# A minibinder for a mycobacterial AIG2-like protein

Near the end of the target's last helix sits a leucine around which the starting binder gathers much of its first helix. The target is a gamma-glutamylcyclotransferase AIG2-like domain-containing protein from Mycobacteriaceae, and the binder has 79 residues.

Target: MLHPYFAYGSNLCVTQMARRCPGAVAPRPARLDGHSWLINQRGVATVEPLGASQVHGVLWQVTDQDLAALDSAEGVPVRYRRERLTVHTAGGPEPAWIYIDHRVQPGPPRPGYLERILAGALHHQLPHPWVEFLRLWAG

Starting binder: MNLNFLKKKFKGAKSEDDILILAYVIDSLKVMYKKLEKAKKNGDYDDDDGPFFDVDPEELLEVIKELEKIYDELKKKFQ

This is the structural model for those sequences.
């Protein structure tokens, strides 16, 4: 059984995702409405609800084993929490699993982190303005 | 994220893409502002918050307002 999983951070990186989630397939560009994107005090990406804002990422289809691997890699429940929200693809709204760190005080990105996000964003052809926004976080 | 860099980058903003980029930037800065304002007012930091950017919330608010002004001007140009 496959589960929709929305990535907006380093799991945009195809190489990293293939290692973490060998069963992951069918990545599609997707959008999470009503949220903003930031690097938090742990130096990693998270999202925070805010008005009409949006976050661009990728909707993966993952197995139960892949979800267990993601929970481990994301440090659930101490670092990230797994939540279920609606994202939008070209095919319309879809429910998806998402990892959110509710600590949203800002901080600098970990070394190498943004490079993986940018590589993934370019690979998946996320919108040009979104890619340029991500570049602004590079230090 | 450098506040002076953001001001300089968008001062000459001219394209429709800049509208979307500014929207994303302003949203992120507003989240930062809300957290910094709360922490400054209360003097309270949760141990779970970890290391933190030390940014003056009043300076951040002025940058947000300046970027919103540019954003509004661009929206008028591309109606």
């Amino acid at each position: 059984m496959l589960h929709p999983y929305f990535a907006y951070g380093s799991n945009l990186c195809v190489t990293q995702m293939a290692r973490r989630c060998p069963g992951a397939v069918a990545p599609r560009p997707a959008r999470l409405d009503g949220h903003s994107w930031l690097i938090n005090q742990r130096g990693v990406a998270t999202v925070e609800p805010l008005g009409a804002s949006q976050v661009h990422g990728v909707l993966w289809q993952v197995t139960d084993q892949d979800l267990a691997a993601l929970d481990s890699a994301e440090g659930v429940p101490v670092r990230y929490r797994r939540e279920r929200l609606t994202v939008h693809t070209a095919g319309g709204p879809e429910p998806a699993w998402i990892y959110i760190d509710h600590r949203v005080q800002p901080g600098p990105p970990r070394p190498g982190y943004l490079e993986r996000i940018l590589a993934g964003a370019l690979h998946h052809q996320l919108p040009h303005p979104w890619v340029e926004f991500l570049r602004l976080w590079a230090g | 994220m450098n506040l002076n860099f953001l001001k300089k980058k968008f001062k000459g903003a001219k394209s429709e893409d800049d509208i979307l980029i500014l929207a994303y930037v302003i949203d992120s800065l507003k989240v930062m502002y809300k957290k910094l304002e709360k922490a400054k007012k209360n003097g309270d930091y949760d141990d779970d918050d970890g290391p933190f950017f030390d940014v003056d919330p009043e300076e951040l608010l002025e940058v947000i307002k300046e970027l919103e002004k540019i954003y509004d001007e661009l929206k008028k140009k591309f109606q």

That leucine is Leu136. The binder's second helix runs past target Pro129 and Phe133, then over the strand carrying target Ser36 to Leu38, and the following loop reaches target Gln105 and Pro106. Residues numbered above 79 are always the target's.

Every structure and effect here is computed, not measured, and comes from comparing predicted interfaces. Each variant is built on the best design so far, the incumbent, and its substitutions carry forward only if it does better.

## The second helix and the following loop

With K9W/V31K in place, predicted binding is much weaker than for the starting design. Binder Lys9 lies against Leu136, and Val31 against target Leu38 and Glu48. The variant has no reliable pose, so its new contacts are unknown.

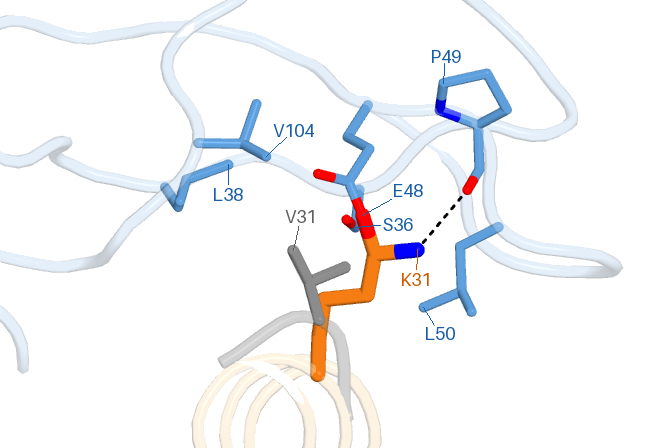
V31K near target Leu38, Glu48 and Leu50, with the old side chain gray, the new one orange and target residues blue. These views use one predicted model apiece and draw its polar contacts as dashes; some don't hold up in repeat predictions, and the text doesn't count them.

For D17G/F53Y, the computed verdict is strongly unfavorable. Binder Asp17 rests on Pro129, while Phe53 lies on Pro106 and Gly107, with a backbone hydrogen bond to the proline. Glycine may loosen the helix and tyrosine adds a hydroxyl, but no dependable pose emerges to test either idea.

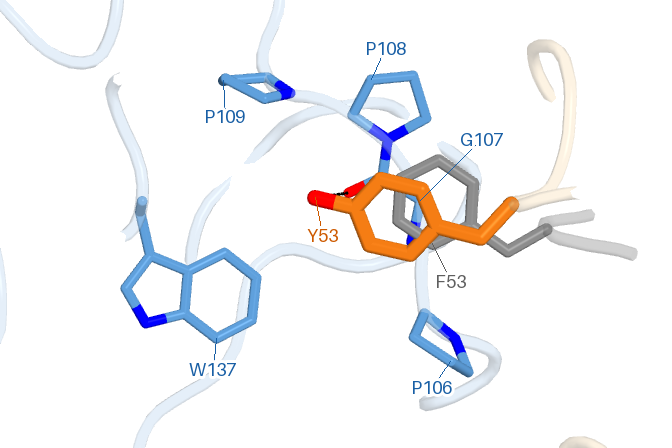
F53Y beside target Pro106, Gly107 and Trp137.

Once D17Y/D49N/F53M is introduced, the binder is expected to bind far more loosely. Its Tyr17 keeps Pro129 and hydrogen-bonds to His128, while position 49 shifts a glancing contact from target Gln41 to Gln105. Met53 loses the phenylalanine's hold on the target, which may outweigh the new bond.

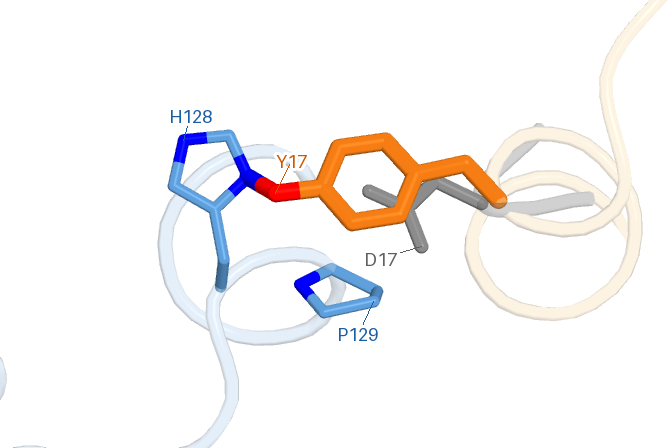
D17Y with target His128 and Pro129.

Bearing K34R/P51R/L60Y, the binder is predicted to bind more strongly, and this becomes the incumbent. Its Arg34 brushes target Pro49 as well as Leu50, Tyr60 newly grazes Pro106, and Arg51 gives up the proline's faint contacts. Elsewhere, binder Ser28 gains hydrogen bonds to target Ser36 and Phe5 reaches Gly139, while Phe53 leaves Pro106 and Asp17 leaves Pro129. The gain may come from this resettling, and no single substitution can claim it.

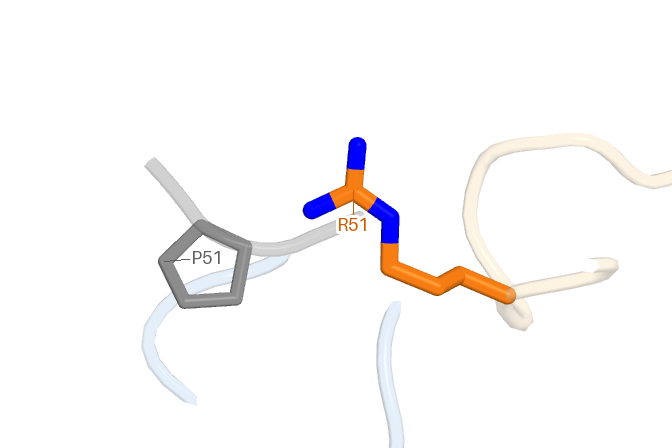
P51R, with the old binder laid onto the new pose and no target residue close enough to draw.

S28D/F53Y appears in the model to impair binding severely, leaving no credible pose. The incumbent's Ser28 hydrogen-bonds to target Ser36 and the Trp37 backbone, a snug setting that may not admit a charge. But Tyr53, replacing a ring on Gln105, has accompanied a lost pose before.

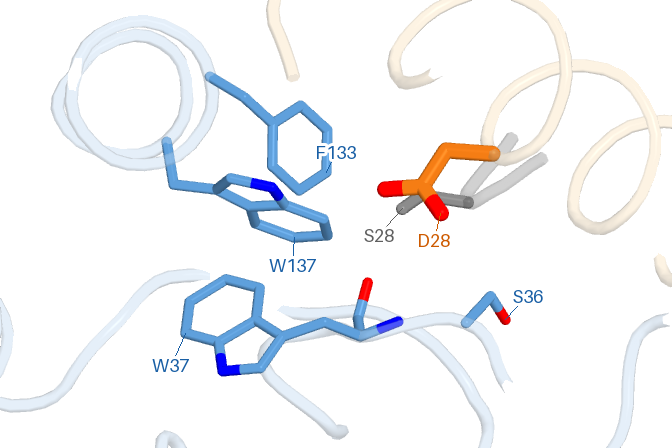
S28D among target Ser36, Trp37, Phe133 and Trp137.

With F52L/F53I, the modelled binder holds the target about as firmly, so the incumbent stays. Its position 52 has no steady contact before or after, and Ile53 takes over the packing on Gln105. Neither aromatic ring seems essential.

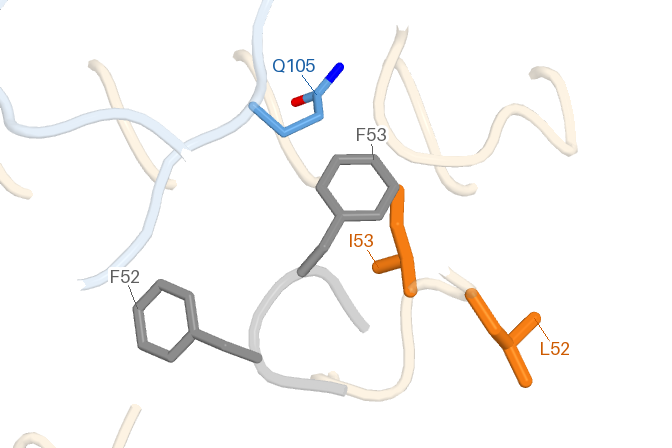
F52L and F53I near target Gln105, with the old binder laid onto the new pose.

## Along the second helix

With I21L/Y24H/M32R in place, computed binding is far weaker than the incumbent's. Binder Tyr24 lies on Pro129, Trp130 and Phe133 and hydrogen-bonds to target His56; the smaller histidine loses both that bond and Pro129. Leu21 also leaves Pro129, and Arg32 keeps Pro106 but drops Trp137. Thinner nonpolar packing is a plausible cause.

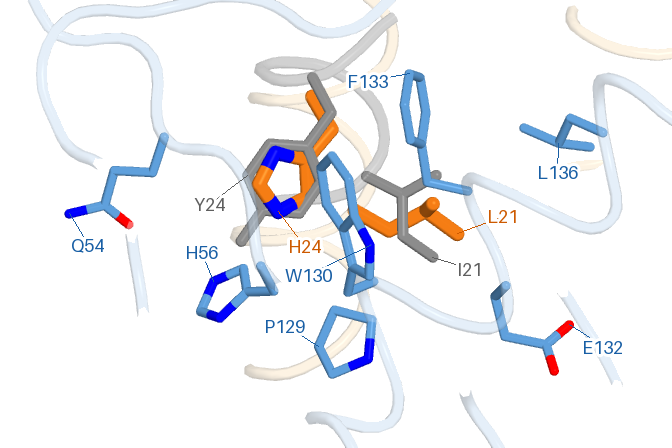
Y24H and I21L facing target His56, Pro129, Trp130 and Phe133.

The prediction for V31K/R34S is sharply unfavorable. The incumbent's Val31 nestles among target Leu38, Glu48, Leu50 and Val104. Lysine hydrogen-bonds to the target Pro49 backbone but abandons Leu38 and Val104, and binder Ser34 loses the arginine's light touch. A long, charged side chain seems poorly suited to this largely greasy hollow.

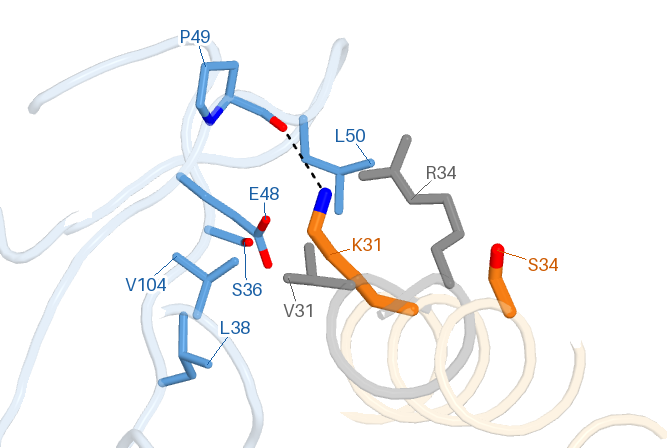
V31K and R34S near target Leu38, Glu48, Pro49, Leu50 and Val104.

Once it carries L20R/V25I/R34K, the binder is predicted to bind much more loosely. Its Arg20 still meets Pro129, Ile25 adds Leu136 to the valine's contact with Phe133, and Lys34 has no steady partner. These modest changes do not explain so large a drop.

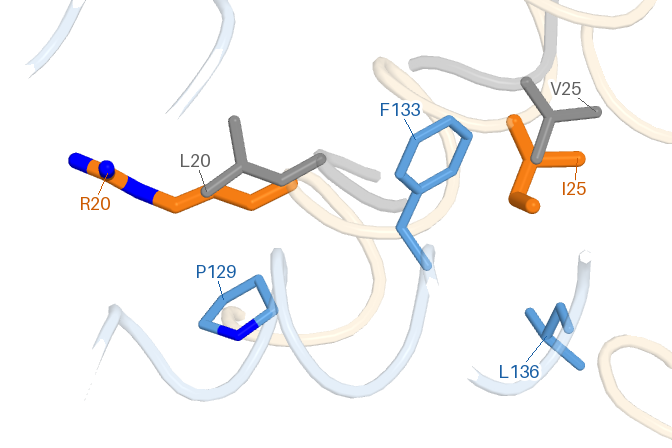
V25I and L20R against target Pro129, Phe133 and Leu136.

Bearing Y24N/V31H/M32I, the binder is expected to bind far less strongly, and its pose is unresolved. It gives up the ring on Phe133, the valine in the hollow and the methionine spanning Pro106 and Trp137 all at once, so blame cannot be assigned.

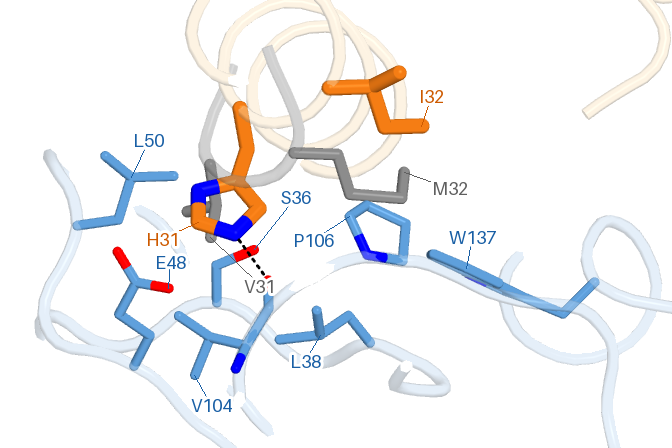
V31H and M32I near target Leu38, Val104, Pro106 and Trp137.

## The target's last helix and its neighbors

L6K/Y24Q appears to impair predicted binding greatly. The binder's position 6 loses Leu136, and Gln24 leaves the Pro129, Trp130 and Phe133 surface for target Ser53, Gln54 and the Ala52 backbone. The pose shifts, with binder Lys9 and Phe10 sliding from Leu136 to Glu132. The lost nonpolar side chains probably help hold the binder in register.

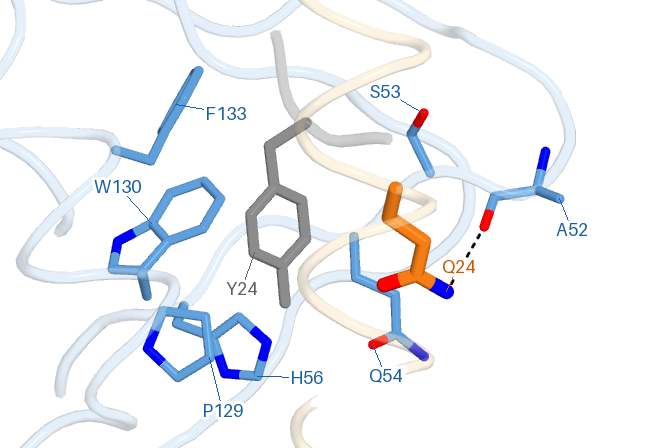
Y24Q with target Ala52, Ser53, Gln54, Pro129 and Phe133.

With M1Y/Y24W, the modelled binder holds on much less firmly. Its Tyr1 keeps the methionine's contacts with Leu136 and Trp137 and adds a hydrogen bond to the latter. Trp24 retains the tyrosine's packing and reaches target Gln54, but loses the bond to target His56. Extra bulk may disturb the fit, though the contacts offer no clear explanation.

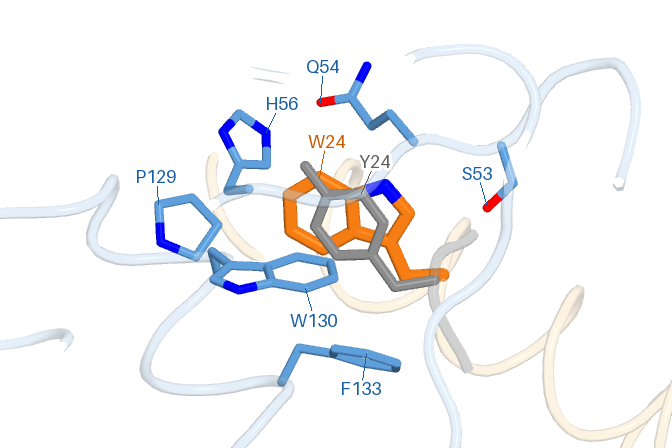
Y24W among target Gln54, His56, Pro129, Trp130 and Phe133.

With N2Q/D27E/L36A in place, expected binding is much weaker. Binder Asp27 hydrogen-bonds to target Ser53 and lies against target Leu50; the longer glutamate merely rests on the serine. Binder Gln2 loses the asparagine's bond to the Gly139 backbone, and Ala36 no longer reaches Pro106. A new salt bridge from binder Lys35 to target Glu48 does not seem to compensate.

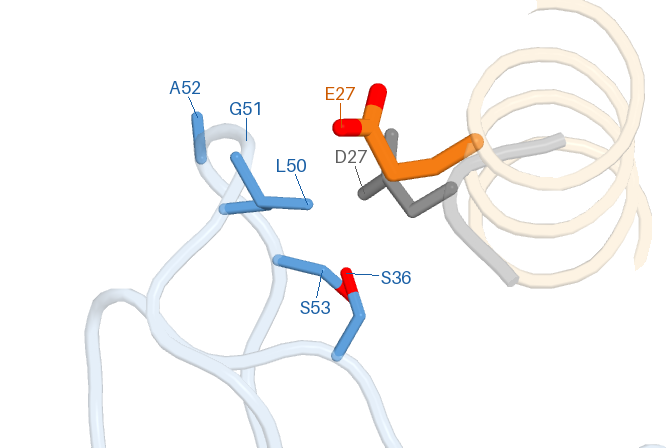
D27E beside target Leu50 and Ser53.

For L6Y/I21V, the computed call is heavily unfavorable. Binder Val21 keeps the isoleucine's partners, Pro129, Glu132 and Phe133, but Tyr6 loses Leu136, as does Met1. This hints at a disturbed cluster around the target leucine, although the smaller valine could contribute.

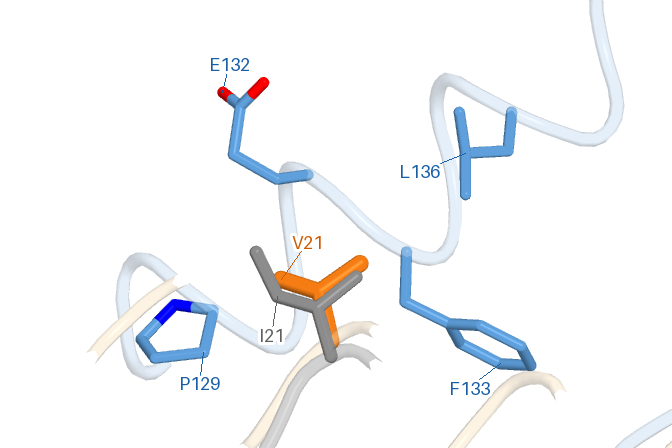
I21V against target Pro129, Glu132 and Phe133.

Once L6K/L20T/F53L is made, the binder is predicted to bind far more loosely. Its Lys6 trades packing on Leu136 for a hydrogen bond to that residue's backbone, Thr20 stays on Pro129, and Leu53 loses Gln105. Again, a polar contact may be a poor exchange for nonpolar cover.

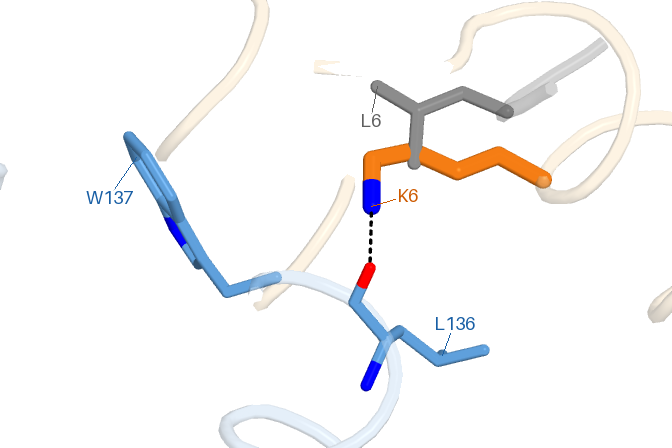
L6K next to target Leu136 and Trp137.

Bearing Y24F/M32G, the binder has roughly unchanged predicted affinity, and the incumbent stands. Its Phe24 cannot hydrogen-bond to target His56, but keeps Pro129, Trp130 and Phe133 and adds target Gln54. Gly32 loses Trp137 and only skims Pro106. The ring at 24 seems to matter more than its hydroxyl, though new contacts, including binder Tyr60 settling on Pro106, may mask a cost.

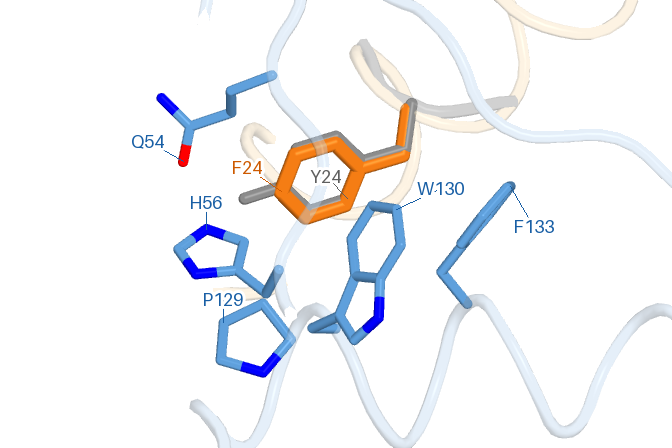
Y24F with target Gln54, His56, Pro129, Trp130 and Phe133.

## The target's strands and the loop around Gln105

D27E/S28Q appears to weaken modelled binding drastically. Binder Glu27 touches target Leu50 but loses target Ser53, while Gln28 keeps Trp137 and forfeits the serine's hydrogen bonds. Binder Val31 also slips off target Leu38 and Glu48, suggesting that longer side chains push the helix from its seat.

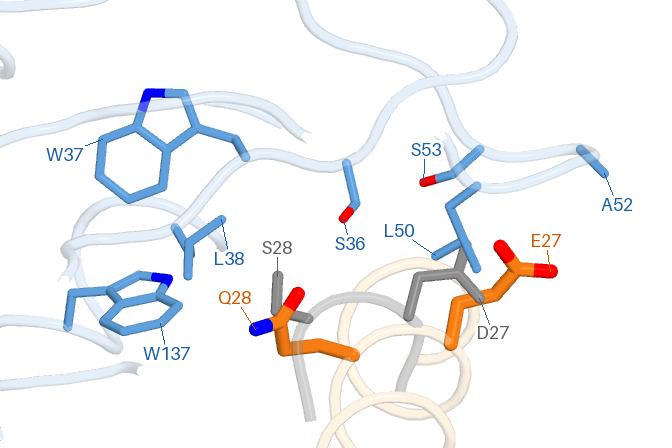
S28Q and D27E near target Ser36, Trp37, Leu50, Ser53 and Trp137.

With V31L/Y60V, the binder is expected to hold the target far less firmly. Its Leu31 keeps target Leu38 and Glu48 but misses Leu50 and Val104, and Val60 loses the light contact with Pro106. Since leucine is also nonpolar, the hollow may be selecting for shape.

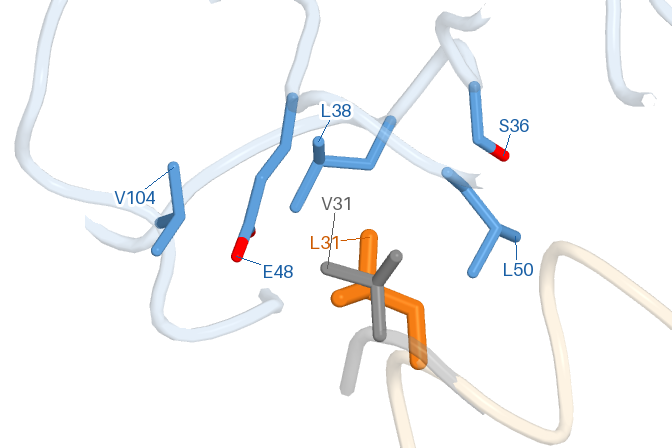
V31L among target Leu38, Glu48, Leu50 and Val104.

With D44K/F53V in place, predicted binding is stronger, and the variant replaces the incumbent. The binder's position 44 has no steady contact as either residue, and Val53 only brushes Gln105, against which binder Tyr45 now packs. Binder Ser28 loses its bonds to target Ser36. A rearranged loop or the changed charge might be responsible, but the contacts do not settle it.

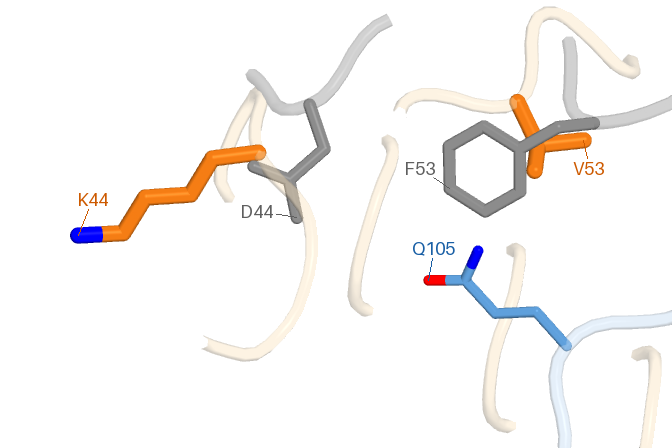
F53V and D44K near target Gln105.

## What this target wants

The best design carries K34R/D44K/P51R/F53V/L60Y and is predicted to bind far better than the start, with a confidently modelled interface.

Final binder: MNLNFLKKKFKGAKSEDDILILAYVIDSLKVMYRKLEKAKKNGKYDDDDGRFVDVDPEEYLEVIKELEKIYDELKKKFQ

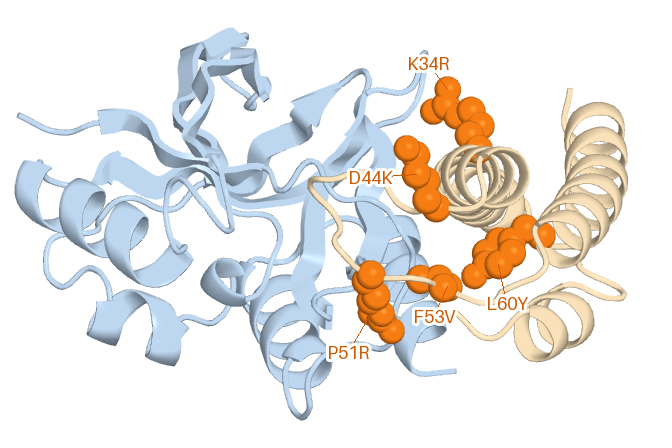
The final complex, with the target pale blue, the binder pale orange and side chains that differ from the start as orange spheres.

No substitution was tested alone, so these preferences are inferences. The predictions favor nonpolar cover for Leu136 from binder Met1, Phe5, Leu6 and Phe10, with Leu20, Ile21 and Val25 continuing over Pro129 and Phe133. Binder position 24 suits a six-membered aromatic ring, tyrosine or phenylalanine. The middle of that helix favors short side chains: Asp27 bonding to target Ser53, Ser28 bonding to the target Trp37 backbone, and Val31 filling the hollow by target Leu38.

The gains come with changes at the periphery. In the final model, binder Tyr45 lies on Gln105 and Arg51 bonds to the target Gln41 backbone, while position 53 accommodates a beta-branched residue, valine or isoleucine.

The predictions argue against lysine or tyrosine at binder position 6, polar replacements or tryptophan at 24, larger side chains at 27, 28 and 31, and tyrosine at 53. Above all, they discourage giving up well-fitted nonpolar packing for a new hydrogen bond.